How does a small protein hold on to a helical surface that mixes positive charges, polar groups and greasy side chains? Charges need partners, hydrogen bonds need the right geometry, and nonpolar surfaces need to meet without crowding. Our target is CutA, a divalent-cation tolerance protein from Burkholderiales, and our binder is a 79-residue minibinder. Every structure and binding outcome here is computed, not measured.

Target: MDDDVLLVMTNVPNLTVAKTVSRYLVGQGMAACVNIQPGVKSYYRWEGVIRQANETTLLVKTTRERYADVEAAIKALSPYDLPEIVALPVEQGLPAYLEWVRAETRAVTVIQTKK

Starting binder: QTLAEFLAGYTNEQKADALLSIIVNYDLERGKKPVVPSDEEFDSYFASEEGIDELVKRFIGKDGSLTEEEKEKVEKILQ

Modelled complex:
């Protein structure tokens, strides 16, 4: 369902980027809420080398309808060449909370510029 | 009403939140990677009417004013 609630996870390099992404997503109505979790240690292989990094995780509460907008915004605002972006469907949740997420992310009427 | 007058009743954080989307969208619409002021830079710009005009000029590419559409976007965020 287009209004299915998704938990979108992404990592960014620091709080400055995390704050920018969070402000943009919420301000645009693309996310109802973003949790910012600093202090994440990441281990990964990149270009043949095992690396580690200190990162900040974003937990984005949104809907299937808005996922493409969320993905595009993260790609635009992240400094990473390949940002980590994954979505998990929310199987169950407090009904009022889930409805709040749907309401806060419901797409508004597209403004058509007439010539 | 100038943008400075419109924003005068808000905290710097509220002002930054309202303008962030316009700044980001200005770059995105031009196919550019967004450049966003730091919190310290926002605070500095918000210290005066001249600072706000400079922020709009530098980051939104305007002569110190927003379009009516941009003003409506700011108002929605500040509500």
């Amino acid at each position: 369902m287009d209004d299915d609630v998704l938990l979108v996870m992404t990592n960014v390099p620091n709080l400055t980027v995390a704050k920018t992404v969070s402000r943009y997503l919420v301000g645009q109505g693309m996310a109802a809420c973003v949790n910012i979790q600093p202090g994440v240690k990441s281990y990964y292989r990149w270009e043949g080398v095992i690396r580690q990094a200190n990162e900040t995780t974003l937990l984005v509460k949104t809907t299937r309808e808005r996922y493409a907008d969320v993905e595009a915004a993260i790609k635009a605002l992240s400094p990473y060449d390949l940002p980590e972006i994954v979505a998990l469907p929310v199987e169950q949740g407090l009904p009022a909370y889930l409805e709040w997420v749907r309401a806060e992310t419901r797409a508004v009427t597209v403004i058509q510029t007439k010539k | 009403q100038t943008l400075a007058e419109f924003l005068a009743g808000y905290t710097n954080e509220q002002k930054a939140d309202a303008l962030l989307s316009i700044i980001v969208n200005y770059d995105l619409e031009r196919g550019k990677k967004p450049v966003v002021p730091s919190d310290e830079e926002f605070d500095s710009y918000f210290a005066s009417e001249e600072g706000i005009d400079e922020l709009v000029k530098r980051f939104i590419g305007k002569d110190g004013s927003l379009t009516e559409e941009e003003k409506e976007k700011v108002e929605k965020i500040l509500q």

The site is built mainly from the target's Thr16, Lys19, Thr20, Arg23, Tyr24, Gly27 and Gln28, together with Lys75 through Ser78. Substitutions are always in the binder. Each trial is compared with the reference, the best design so far, which at first is the starting binder.

We begin with Lys76Arg, in helix 5, where the lysine makes no lasting contact with the target. True or false: this substitution changes binding very little.

Prediction: true. The arginine only grazes the target's Gly27, and the reference stays.

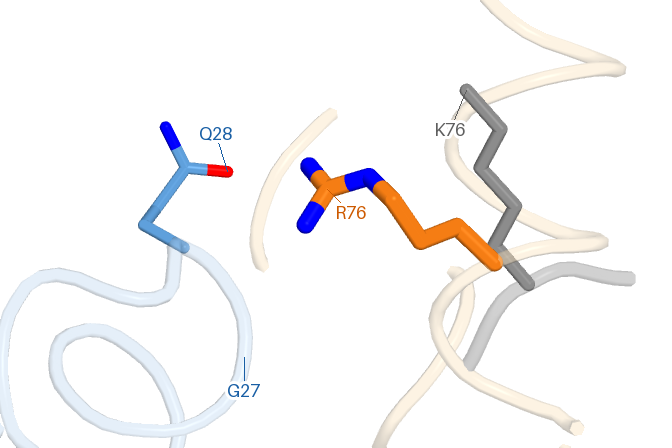
Lys76Arg near the target's Gly27 and Gln28, with the old side chain gray, the new one orange and target residues blue. Dashes in these pictures mark polar contacts in a single prediction; the text follows the consensus of the predictions, so the two can differ.

The binder's loop residue Lys33 hydrogen-bonds to the backbone of the target's Lys75, Ala76 and Ser78, and rests against Ala76. What is the binding outcome of Lys33His?

Prediction: a reduction. Histidine lies against Leu77 and keeps only the hydrogen bond to Ala76. Lysine's long, charged arm probably suits the backbone carbonyls at this helix end better than a short ring.

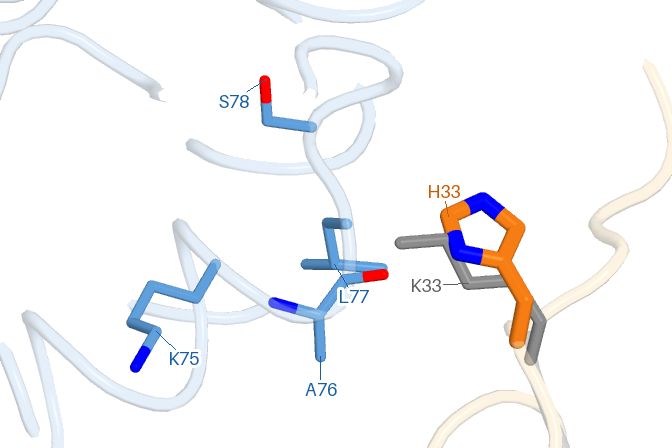
Lys33His with the target's Lys75, Ala76, Leu77 and Ser78.

Next door, Pro34 sits against the target's Leu77. Is binding impaired by Pro34Trp?

Prediction: yes, severely. No reliable bound arrangement emerges. Tryptophan may be too bulky here, and the loop may need proline's rigidity.

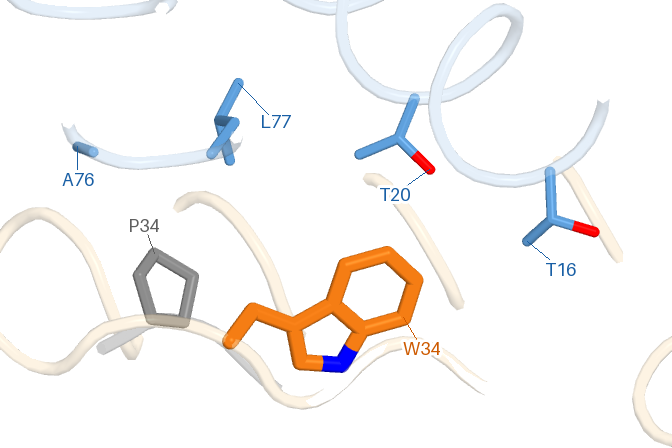
Pro34Trp with the target's Thr16, Thr20, Ala76 and Leu77.

Asp39, in helix 3, forms salt bridges with the target's Lys19 and Arg23. Does the Asp39Gln variant bind more tightly or more loosely than the reference?

Prediction: more loosely. Glutamine offers only a hydrogen bond to Arg23, which suggests that this positive patch favors a negative partner.

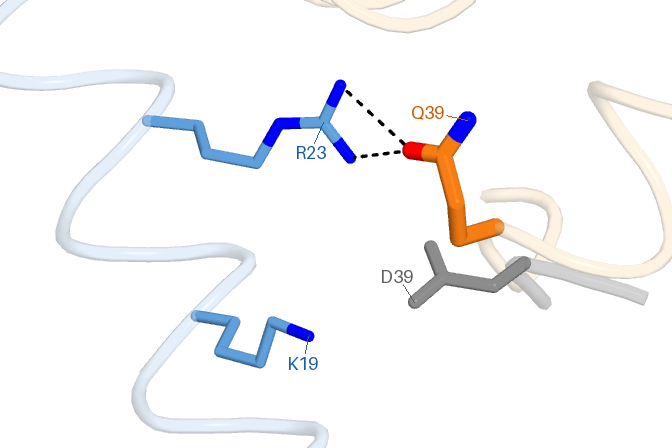
Asp39Gln with the target's Lys19 and Arg23.

Leu20, in helix 2, nestles against the target's Arg23 and Tyr24, while Lys76 has no stable partner. Does Leu20Val + Lys76Arg improve complementarity?

Prediction: yes, binding improves, and this pair enters the reference. Val20 touches the same residues, Arg76 finds no lasting contact, and Lys33 loses its bond to Lys75 and its packing on Ala76. Since Lys76Arg alone changes little, valine is the likelier cause. A smaller side chain may seat the helix better, though the contacts do not explain the gain.

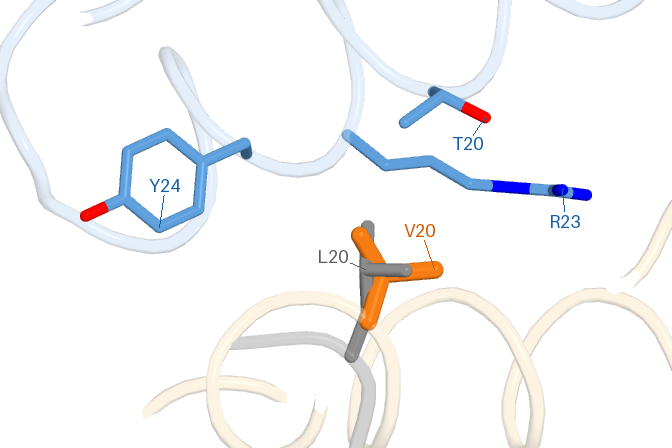
Leu20Val with the target's Thr20, Arg23 and Tyr24.

Val24, in helix 2, lies against the target's Tyr24 and Leu77, and the loop residue Val36 against its Thr20. Would Val24Leu + Val36Ile be a step backward?

Prediction: yes, a large one, with no dependable placement of the binder. Both side chains grow, so crowding is plausible, but we cannot say which is responsible.

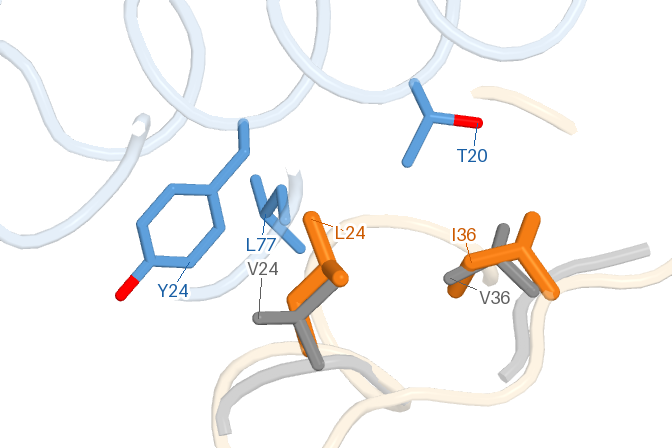
Val24Leu + Val36Ile with the target's Thr20, Tyr24 and Leu77.

Now take Asp39Glu + Phe42Val, both in helix 3. The aspartate pairs with the target's Lys19 and Arg23, and the phenylalanine just brushes Arg23. True or false: binding changes very little.

Prediction: false; it deteriorates sharply, and the complex is no longer confidently modelled. A longer acid could be misplaced, or losing the aromatic ring could unsettle the binder's core. This trial cannot separate the two.

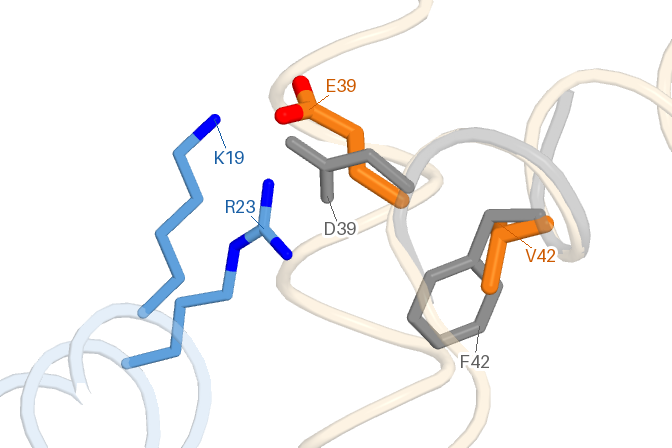
Asp39Glu + Phe42Val, laid onto the reference's pose, with the target's Lys19 and Arg23.

Asn25, in helix 2, touches and hydrogen-bonds to the target's Tyr24. What does Asn25Asp do to binding?

Prediction: it improves it, giving a new reference. Aspartate gives up the packing but hydrogen-bonds to Gln28 as well as Tyr24. A carboxylate is a strong acceptor, which probably suits these donors.

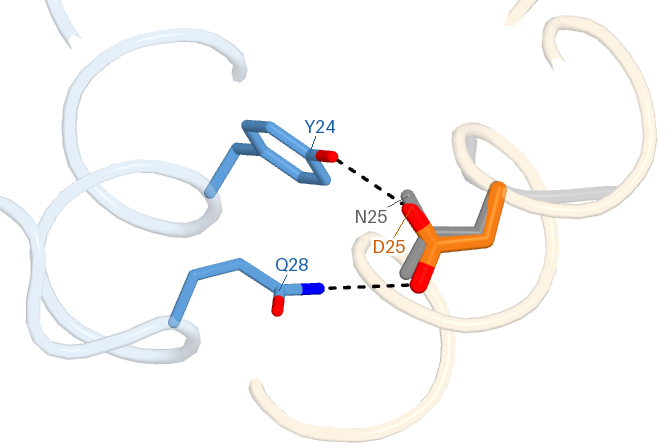
Asn25Asp with the target's Tyr24 and Gln28.

Return to Asp39 and its salt bridges with the target's Lys19 and Arg23. Is binding impaired by Asp39Glu alone?

Prediction: not at all; it is enhanced, and Glu39 joins the reference. Glutamate keeps the salt bridges and also packs along Lys19. The binder's Glu13 gains a backbone hydrogen bond with Arg23, and its Ala16 settles against that arginine. Extra reach with the same charge seems to help. Phe42Val becomes the main suspect in the earlier pair, although that design lacked Asp25.

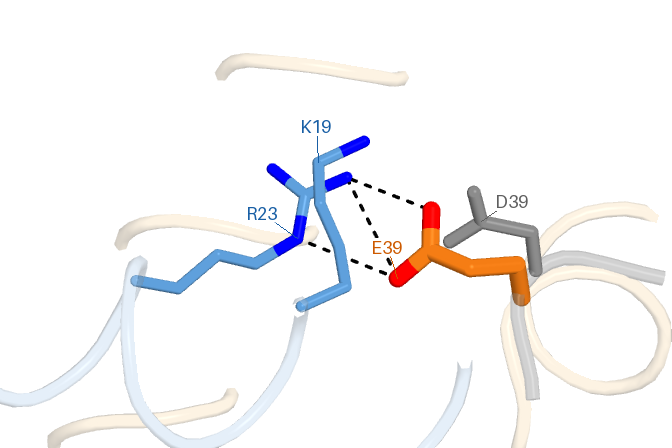
Asp39Glu with the target's Lys19 and Arg23.

Val24 contacts the target's Tyr24 and Leu77, and Asp25 bonds to its Tyr24 and Gln28. Would you expect Val24Thr + Asp25His to bind more tightly or more loosely?

Prediction: far more loosely, with no trustworthy pose. Threonine brings a hydroxyl into a greasy contact, and histidine removes the carboxylate. Either could be costly.

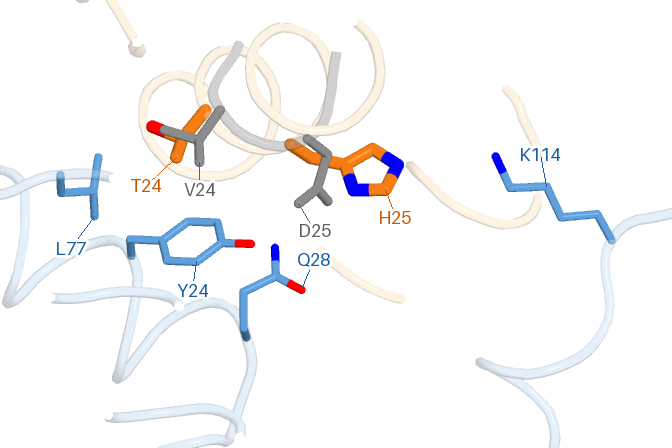
Val24Thr + Asp25His with the target's Tyr24, Gln28, Leu77 and Lys114.

Glu13, in helix 2, holds the target's Arg23 by a salt bridge and a backbone hydrogen bond. Ile60, in helix 4, has no regular target contact. Does Glu13Asp + Ile60Met improve the fit?

Prediction: no, binding worsens. Asp13 keeps the salt bridge without the backbone bond, Met60 stays off the interface, and Asp25 gains packing on Tyr24. The shorter acid may hold Arg23 less well, but methionine could also disturb the fold.

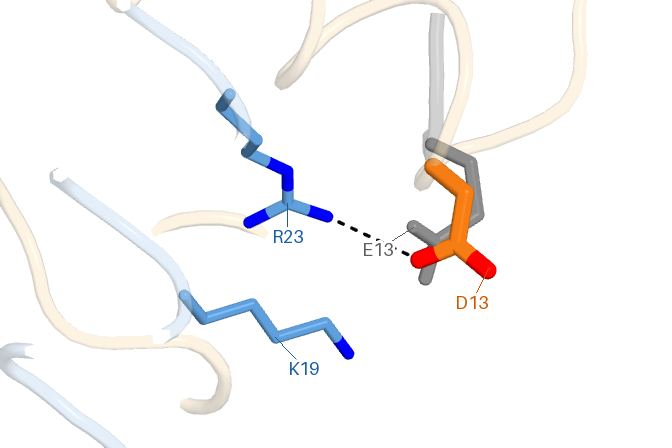
Glu13Asp with the target's Lys19 and Arg23.

Asp17, in helix 2, forms a salt bridge with the target's Arg23, and Glu39 pairs with both Lys19 and Arg23. Would Asp17Glu + Glu39Gln set the binder back?

Prediction: yes, binding worsens. Glu17 merely leans on Arg23, Gln39 only hydrogen-bonds to it, and the Glu13 backbone bond and Ala16 contact vanish. Lost charge pairing is the likely reason. Glutamine at 39 has already fared poorly, so Glu17's share is uncertain.

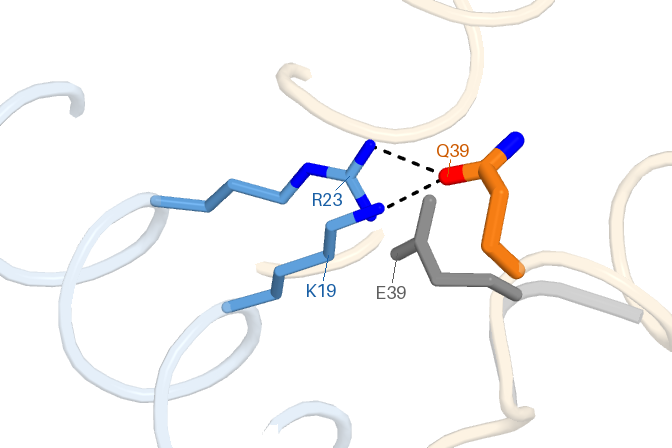
Glu39Gln with the target's Lys19 and Arg23.

Asp17Asn changes that same partner of the target's Arg23, keeping its size but removing its charge. True or false: binding hardly changes.

Prediction: false; it deteriorates. The salt bridge becomes a hydrogen bond, and again the Glu13 backbone bond and Ala16 contact disappear. Charge at 17 apparently helps hold the arginine in place.

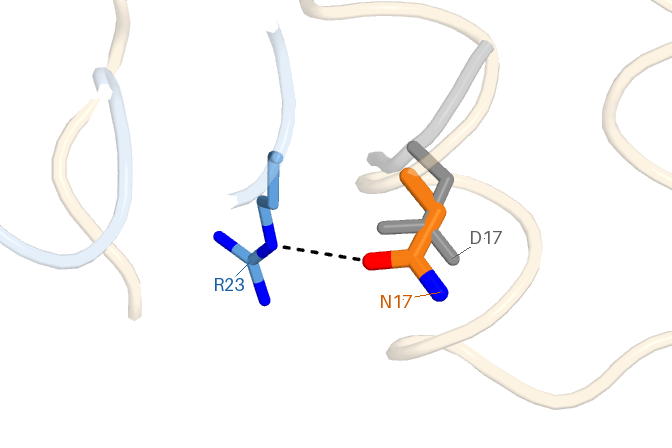
Asp17Asn with the target's Arg23.

Thr11 lies in a loop, without a persistent target contact. What is the outcome of Thr11Ser?

Prediction: no meaningful shift, so the reference stands. Serine also stays clear of the target, and the missing methyl group seems to matter little.

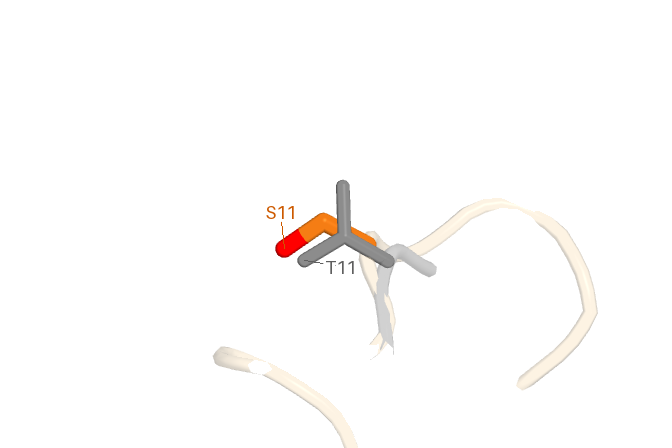
Thr11Ser, with no target residue close enough to draw.

Glu13 engages the target's Arg23, while Ser21, in helix 2, hydrogen-bonds to its Gln28. Is binding impaired by Glu13Asp + Ser21Asp?

Prediction: yes, greatly, and no convincing complex forms. The earlier pair containing Asp13 loses less, casting suspicion on Asp21. A new charge between Asp17 and Asp25 of the binder may be repelled or partly buried, but it is not tested alone.

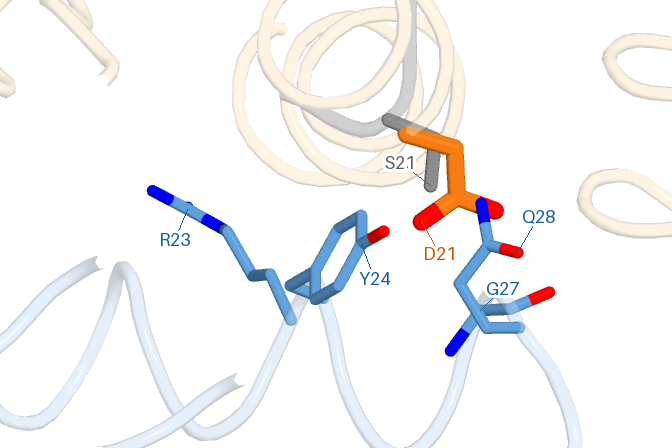
Ser21Asp with the target's Arg23, Tyr24, Gly27 and Gln28.

Phe6, in helix 1, has no sustained contact with the target. Does Phe6Leu bind more tightly or more loosely than the reference?

Prediction: more loosely. Leucine makes no contact either, yet Glu13 loses its backbone bond and Ala16 its packing with Arg23. Lys33 also drops its bond to Lys75, which the reference had regained. The ring may brace the fold that positions these residues.

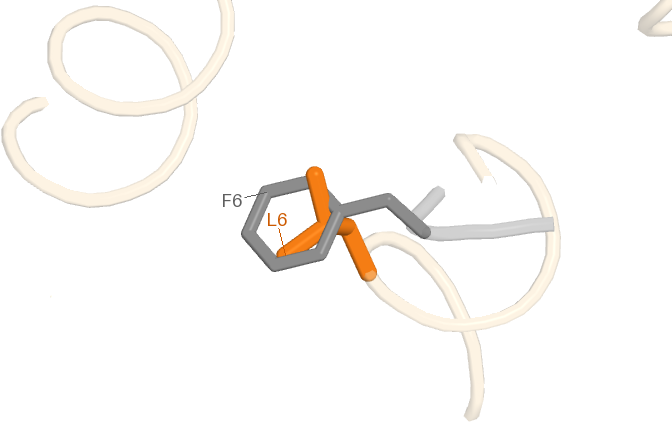
Phe6Leu, with no target residue close enough to draw.

Ser21 bonds to the target's Gln28, and the loop residue Ser38 skims its Thr16. Does Ser21Asn + Ser38Tyr improve complementarity?

Prediction: no, binding is essentially unchanged, and neither substitution is kept. Asn21 retains Gln28, bonds to the Arg23 backbone and lies against Tyr24, while Tyr38 still only skims Thr16. The binder's Val20 trades Tyr24 for Thr20, and Glu39 gains a backbone hydrogen bond with Thr16. More contacts need not mean tighter predicted binding.

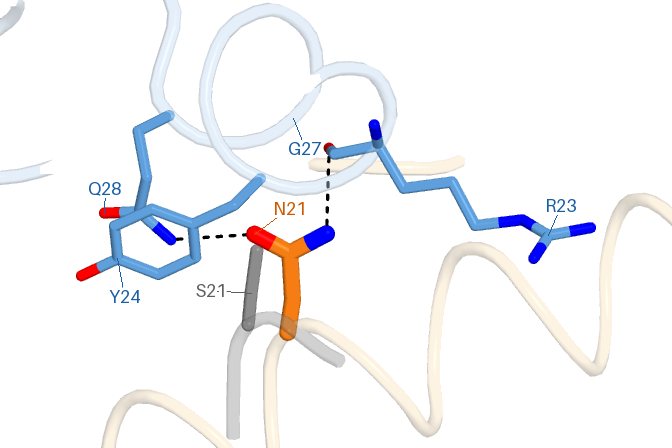
Ser21Asn with the target's Arg23, Tyr24, Gly27 and Gln28.

The best design overall carries Leu20Val + Asn25Asp + Asp39Glu + Lys76Arg. It is predicted to bind far better than the start, with a confidently modelled interface.

Final binder: QTLAEFLAGYTNEQKADALVSIIVDYDLERGKKPVVPSEEEFDSYFASEEGIDELVKRFIGKDGSLTEEEKEKVERILQ

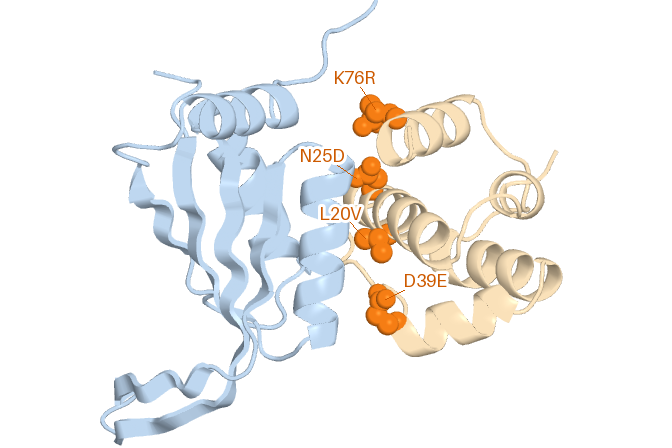
The final complex, with the target pale blue, the binder pale orange and side chains that differ from the start as orange spheres.

So what does this target want? The predictions favor acids around its Lys19 and Arg23: Glu13, Asp17 and Glu39 on the binder, with Ala16 resting against the arginine. They favor compact nonpolar residues against its Thr20, Tyr24 and Leu77, namely Val20, Val24, Pro34 and Val36. Its Tyr24 and Gln28 are best served by aspartate at binder position 25, with a small neutral polar residue at 21, and the backbone around its Ala76 by Lys33.

The predictions disfavor neutral amides at binder positions 17 and 39, histidine at 33 and tryptophan at 34. On the weaker evidence of paired substitutions, they also discourage enlarging Val24 or Val36, making position 24 polar, shortening Glu13, and placing histidine at 25 or an acid at 21. And they favor keeping Phe6, and probably Phe42, which appear to support the interface while scarcely touching the target, if at all.